A Minibinder Against TonB from Proteus myxofaciens

The binder covered a surface of TonB made of an exposed strand, a proline-rich loop and the neighboring helices. TonB is a bacterial protein that supplies energy to outer-membrane transporters. All the structures and binding outcomes here came from computation, not from experiment.

The target sequence: MGCTHQTTQNTTLEGAINNDNALPLKRPKAIVQPLPGYPVKAYFQKIEGSLNIKFDIDEKGMTQNIRIKESPLIDIFGLEVIKTIEKWRYEPGEPVKDHIVIIEFNMRK

The starting binder, 68 residues long: MTRIRVTMTEERFRRYTRRAERRIRELREQGLSAREAGEAYIREAEEAPDEPGLGDFARYWVYVNIFN

Modelled complex:
Amino acid sequence: MGCTHQTTQNTTLEGAINNDNALPLKRPKAIVQPLPGYPVKAYFQKIEGSLNIKFDIDEKGMTQNIRIKESPLIDIFGLEVIKTIEKWRYEPGEPVKDHIVIIEFNMRK
Amino acid sequence: MTRIRVTMTEERFRRYTRRAERRIRELREQGLSAREAGEAYIREAEEAPDEPGLGDFARYWVYVNIFN
Repeated sequence: MGCTHQTTQNTTLEGAINNDNALPLKRPKAIVQPLPGYPVKAYFQKIEGSLNIKFDIDEKGMTQNIRIKESPLIDIFGLEVIKTIEKWRYEPGEPVKDHIVIIEFNMRK
Repeated sequence: MTRIRVTMTEERFRRYTRRAERRIRELREQGLSAREAGEAYIREAEEAPDEPGLGDFARYWVYVNIFN
């Protein structure tokens, strides 16, 4: 009877996921997270939309390697988003790579 | 994945305008020239911790009303 260990192997990995805790654990927790402003030019031009931003969080909780998914909206929103995310700080000790944030700029709903 | 929604309301826009007007007046009363007051206000606004977009607003407002 010692199939143990093995049997399941085959399955796994494909589905595996392995682990249900693949759900993470926790989302990274921001401790300083100022919100971006709506750029005034975009406000007057009535431009809305979203940017998809990816960045790493280092061991000290600081943001690194901020990247914005290609979008025509980078010209009007990108600088404000980058400047803002550079100020974000997360709990230290739980580094994360490739964390994704979507920032959606909407006029009044 | 985190989603953050950013809006600008007319009320916040007016509040930022009144803030700029009041602060520039205070700086001019302290003896700063219009240009110096505008530059100082932009720096203050960029460092304000709890007002989203105040720095961008201040650059717009000062350019239009002071540097024109």

The binder's first strand paired with the target's strand from Ile100 to Asn106, while binder residues Met8, Phe13, Phe57 and Tyr60 lay over a patch formed by the target's Tyr38, Val40, Tyr43 and Phe44. Each round made one substitution in the parent, meaning the best binder so far, and was compared with it.

Round 1 made M8I, which scored below the parent. Met8, in the loop after the binder's first strand, had rested against the target's Tyr38 and Tyr43. The variant gave no reliable bound structure, so its contacts were unknown, but a shorter, branched isoleucine may fit between those rings less well than flexible methionine.

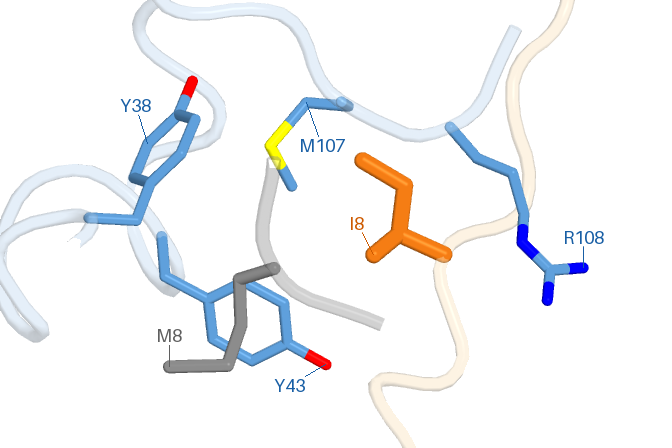
M8I laid onto the parent's pose near target Tyr38 and Tyr43, with the old side chain gray, the new one orange and target residues blue. Throughout, dashed lines are the polar contacts of just the one model drawn; the text follows the consensus of the predictions, so the two can differ.

Round 2 tried T2S and scored level with the parent, so Thr2 stayed. Both residues, in the binder's first strand, formed backbone hydrogen bonds with the target's Ile100 and Ile102, and such bonds need no particular side chain. Binder Val6 lost contact with target Gly37 at no evident cost.

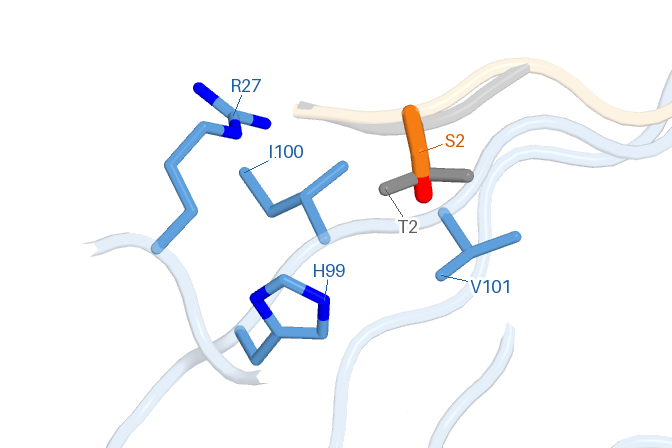
T2S with target His99, Ile100 and Val101.

In round 3, T2E also had a neutral predicted effect and was set aside. Glutamate preserved the backbone bonds, added a hydrogen bond to target Gln33 and leaned on Val101. Elsewhere, binder Thr7 met target Arg108 and Val6 again left Gly37. The extra contacts brought no net gain.

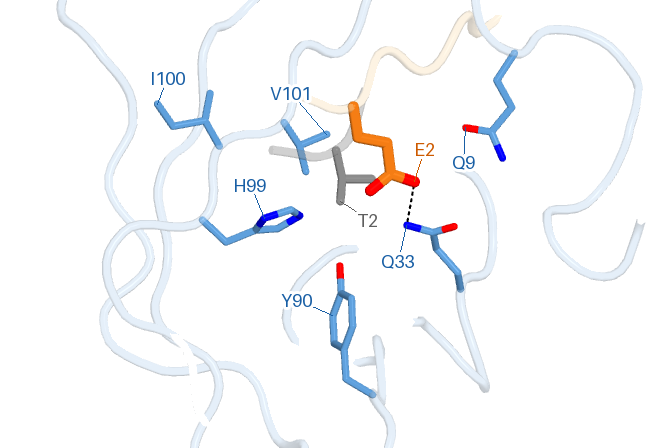
T2E, with the old binder laid onto the new pose, near target Gln33, Ile100 and Val101.

Round 4 introduced E10P, which scored far above the parent and replaced it. This position, at the start of the binder's first helix, only grazed target Tyr43 before and after, so the contacts did not explain the gain. Proline often suits the first turn of a helix, and it may have steadied the binder's own shape.

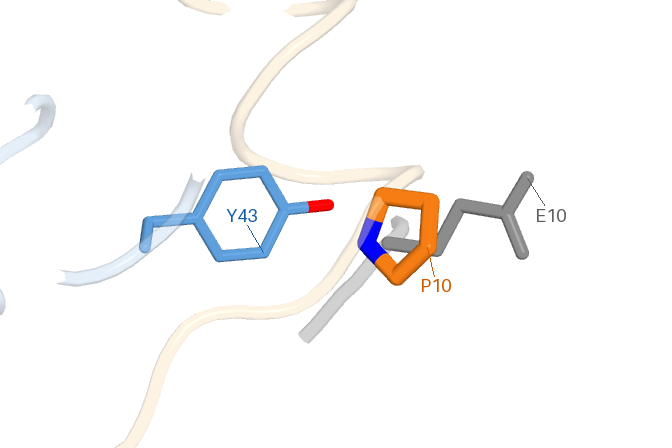
E10P beside target Tyr43.

For D56A, in round 5, the predicted effect was strongly negative. Asp56, in the binder's third helix, had lain against target Pro39 and hydrogen-bonded to the backbone of Val40. Alanine cannot make that bond and touched only Gly37. Binder Pro52 and Tyr60 lost their respective contacts with target Leu35 and Phe44, while binder Arg5 and Arg59 came near the like charges of target Lys109 and Lys87. The aspartate probably held this helix in position.

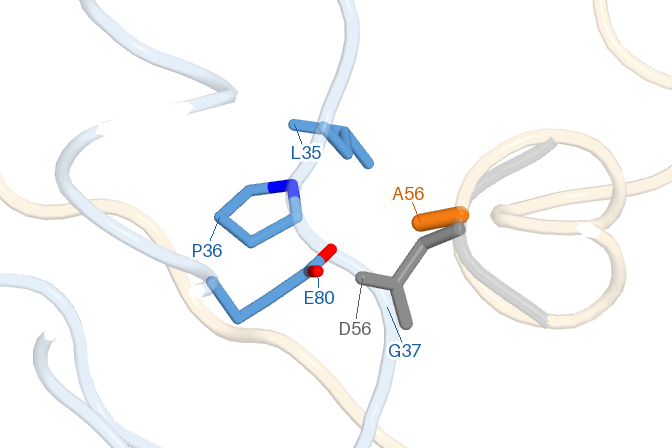
D56A, with the old binder laid onto the new pose, near target Leu35, Pro36 and Gly37.

Round 6 tested P52E, and it scored far below the parent. Pro52, in the loop before the binder's third helix, had sat against target Leu35. No dependable pose emerged with glutamate. A flexible, charged residue may have both loosened the loop and made a poor partner for leucine.

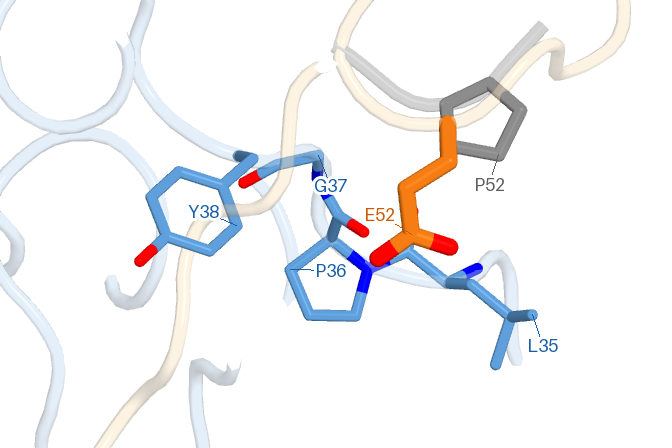
P52E laid onto the parent's pose near target Leu35 and Pro36.

Y60L, in round 7, had a large negative predicted effect. From the binder's third helix, Tyr60 had covered both Val40 and Phe44 of the target, whereas leucine reached only Val40. A new contact between binder Thr7 and target Arg108 did not compensate. Hydrophobicity alone seemed insufficient here without the reach of the aromatic ring.

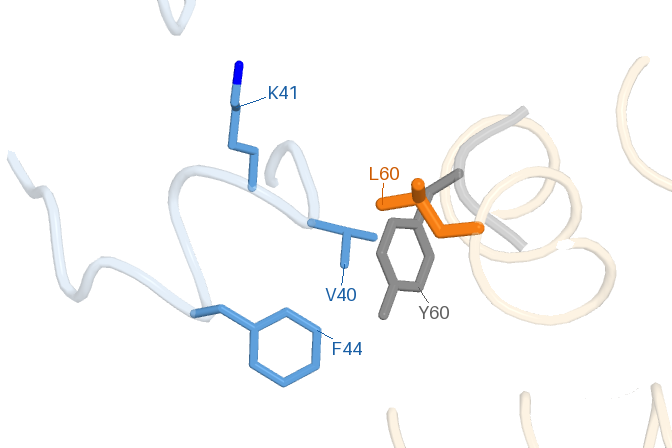
Y60L with target Val40, Lys41 and Phe44.

Round 8 made T9S, which scored below the parent. Thr9, just ahead of the binder's first helix, had brushed target Tyr43, and serine brushed Arg108 instead. Such faint contacts offered little explanation, though the lost methyl group may have mattered to the local fold.

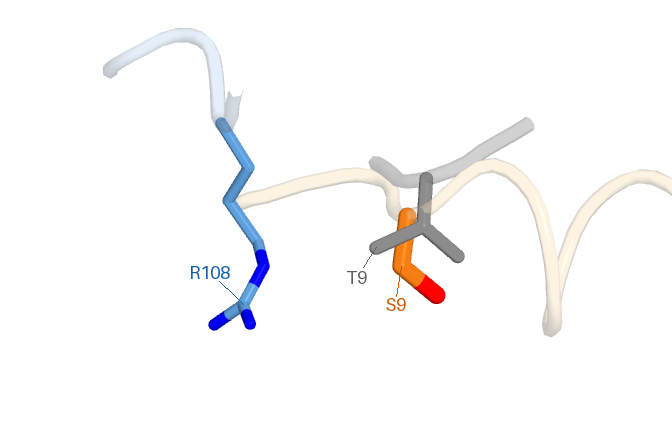
T9S near target Arg108.

In round 9, V6T scored above the parent and was carried forward. Val6, in the binder's first strand, had touched the target's Pro36, Gly37, Tyr38 and Phe105. Threonine kept Pro36, Phe105 and the backbone pairing with Glu104 and Asn106, traded Gly37 and Tyr38 for Leu35, and hydrogen-bonded to the backbone of Pro36. Binder Thr7 also gained a bond to the backbone of target Asn106. Threonine is shaped much like valine, and its hydroxyl probably helped by satisfying a backbone group in this otherwise nonpolar site.

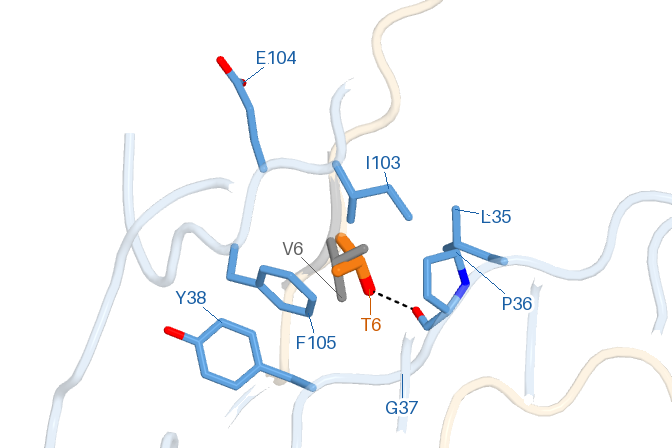
V6T among target Leu35, Pro36, Gly37, Tyr38 and Phe105.

Round 10 brought P49L, whose predicted effect was positive, and it became the parent. Pro49, in the loop after the binder's second helix, had made no lasting contact with the target. Leucine reached target Pro34, plausibly extending the hydrophobic interface.

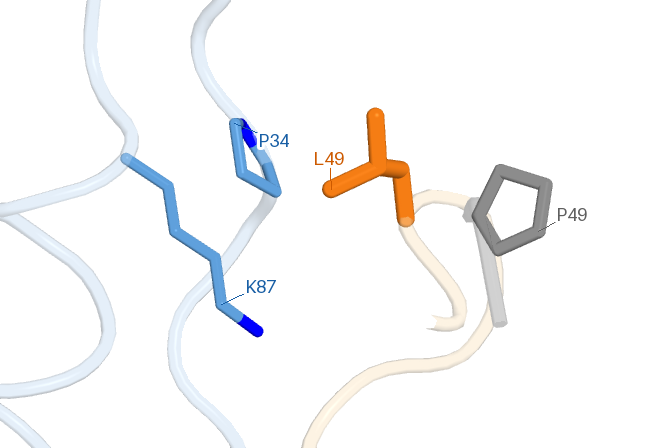
P49L with target Pro34 and Lys87.

Round 11 returned to T2S, which scored about the same as the current parent and was not kept. Either residue made a backbone hydrogen bond with target Ile102, again suggesting that the main chain did the work at this position.

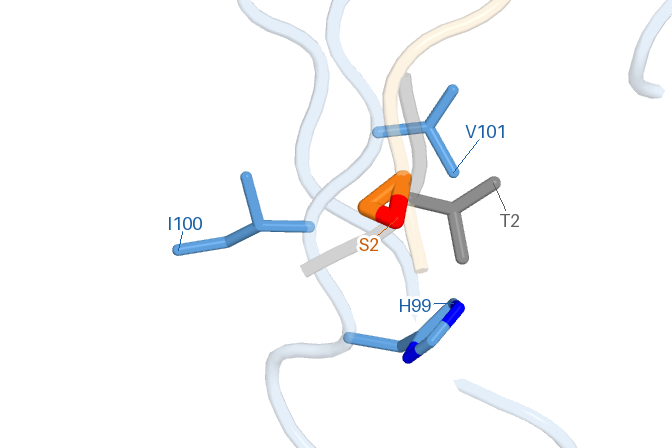
T2S alongside target His99, Ile100 and Val101.

With L49A in round 12, the binder scored below its parent. Alanine gave up the contact that leucine had made with target Pro34. Since neither proline nor alanine held on to the target from this loop position, leucine's length was the likely source of its advantage.

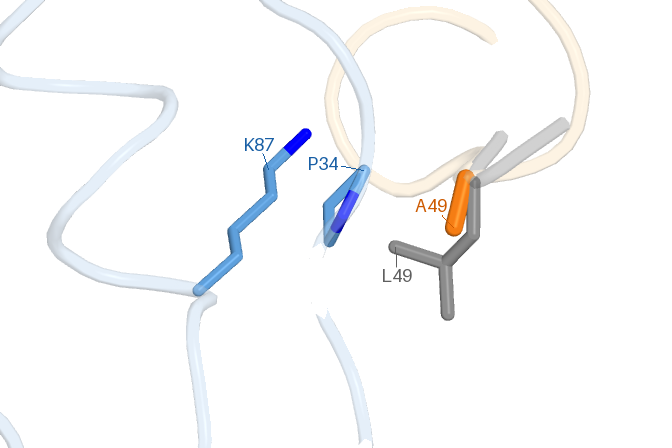
L49A with target Pro34 and Lys87.

Round 13 tried F13N, and the predicted effect was sharply negative. Phe13, in the binder's first helix, had nestled against target Val40, Tyr43 and Phe44, but the small, polar asparagine kept none of these contacts. Binder Thr6, Thr7 and Asp56 also lost their links to target Leu35, Asn106 and Pro39, respectively. The ring appeared to anchor the binder on the hydrophobic patch.

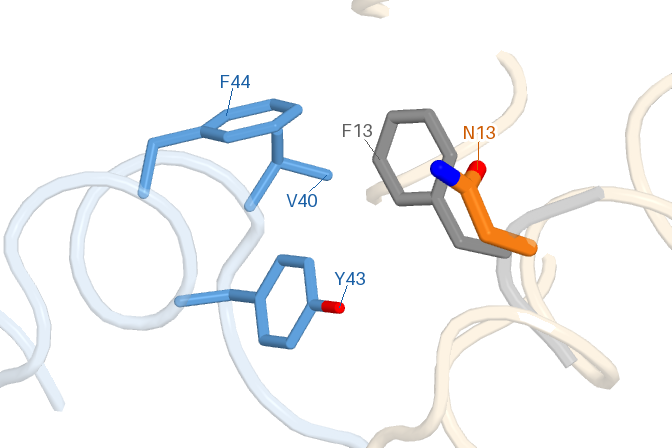
F13N facing target Val40, Tyr43 and Phe44.

F67L, in round 14, left the prediction essentially unchanged, and the parent stood. Near the end of the binder's third helix, neither side chain engaged the target, which probably explained the tolerance.

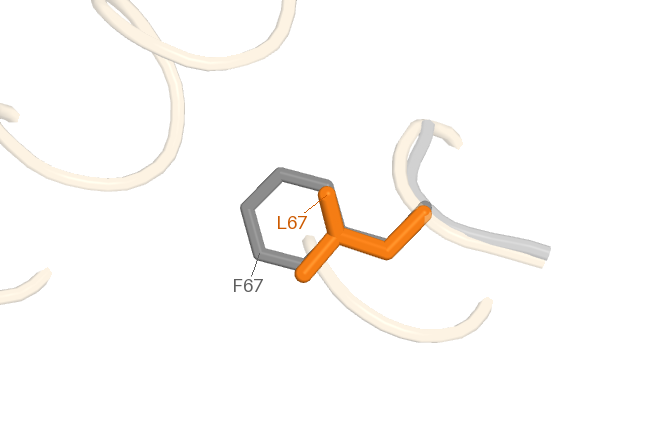
F67L, with no target residue close enough to be drawn.

Round 15 made N65H, which scored on a par with the parent and was not adopted. This third-helix position had no steady target contact with either residue. The salt bridge from binder Arg5 to target Glu104 disappeared, hinting that it contributed little.

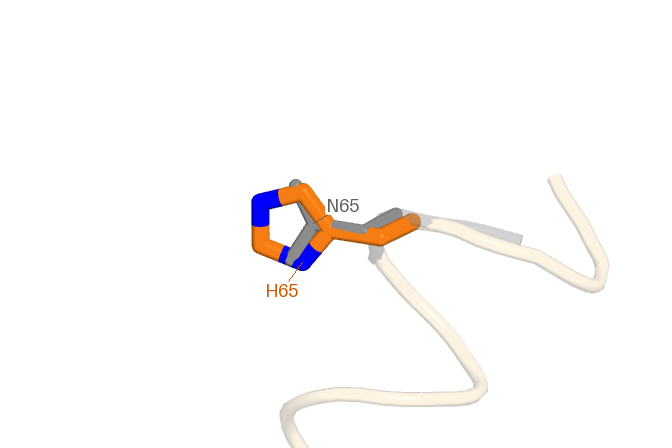
N65H, with no target residue near enough to be shown.

In round 16, A48D scored far below the parent. Ala48, in the loop after the binder's second helix, had just skimmed target Lys87, and aspartate formed no stable contact despite the opposite charge. Binder Glu46 lost its salt bridge to target Lys83, and Thr6 lost target Leu35. Binder Thr7 exchanged its hydrogen bond to target Asn106 for simple contact, while Met8 gained a backbone bond there. The aspartate may have disturbed the loop and shifted the binder.

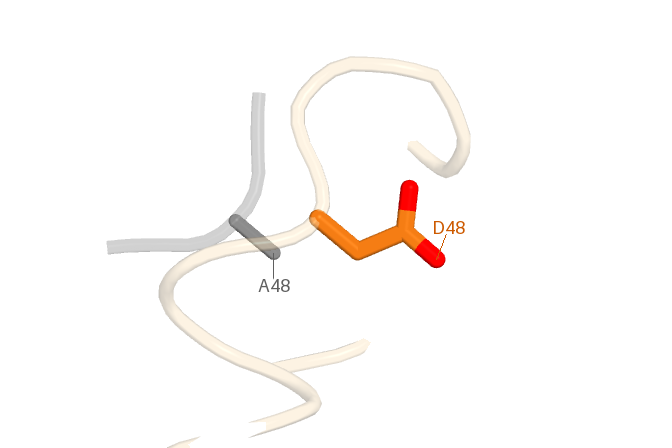
A48D, with no target residue within drawing range.

Round 17 made the reversion T6V, with a negative predicted effect, so Thr6 remained. Valine regained target Gly37 and Tyr38 but lost Leu35 and the hydrogen bond to Pro36, and binder Thr7 lost its bond to target Asn106. This mirrored round 9 and supported the case for the hydroxyl.

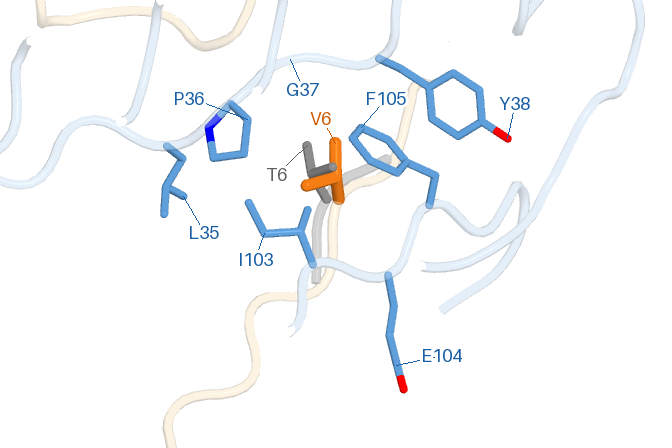
T6V among target Leu35, Pro36, Gly37, Tyr38 and Phe105.

The best design overall carried V6T, E10P and P49L. It scored far above the starting binder, and its interface was predicted with confidence.

Its sequence: MTRIRTTMTPERFRRYTRRAERRIRELREQGLSAREAGEAYIREAEEALDEPGLGDFARYWVYVNIFN

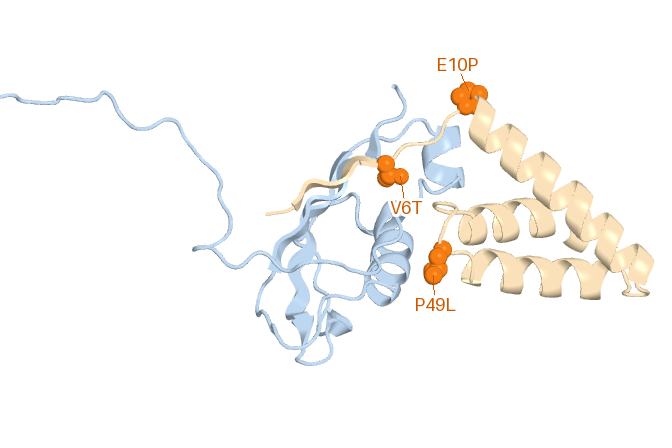
The whole final complex, with the target pale blue, the binder pale orange and the side chains that differ from the start as orange spheres.

The predictions favored a binder that paired a strand with the target's Ile102 to Asn106 and covered the hydrophobic patch beside it. On that patch they favored aromatic rings at binder positions 13 and 60, reaching target Val40 and Phe44, and methionine at 8 against Tyr38 and Tyr43. Along the target's loop they preferred a long nonpolar side chain at binder position 49 for Pro34 and proline at 52 for Leu35. Two polar binder residues, Thr6 and Asp56, bonded to the target's backbone at Pro36 and Val40 and outperformed their nonpolar replacements.

Proline at binder position 10 and threonine at 9 were also favored, for reasons the contacts left unclear, while positions 2, 65 and 67 tolerated the substitutions tried. The predictions argued against shrinking the aromatic anchors, putting isoleucine at 8, removing either of those hydrogen-bonding side chains, or placing acidic residues at 48 or 52.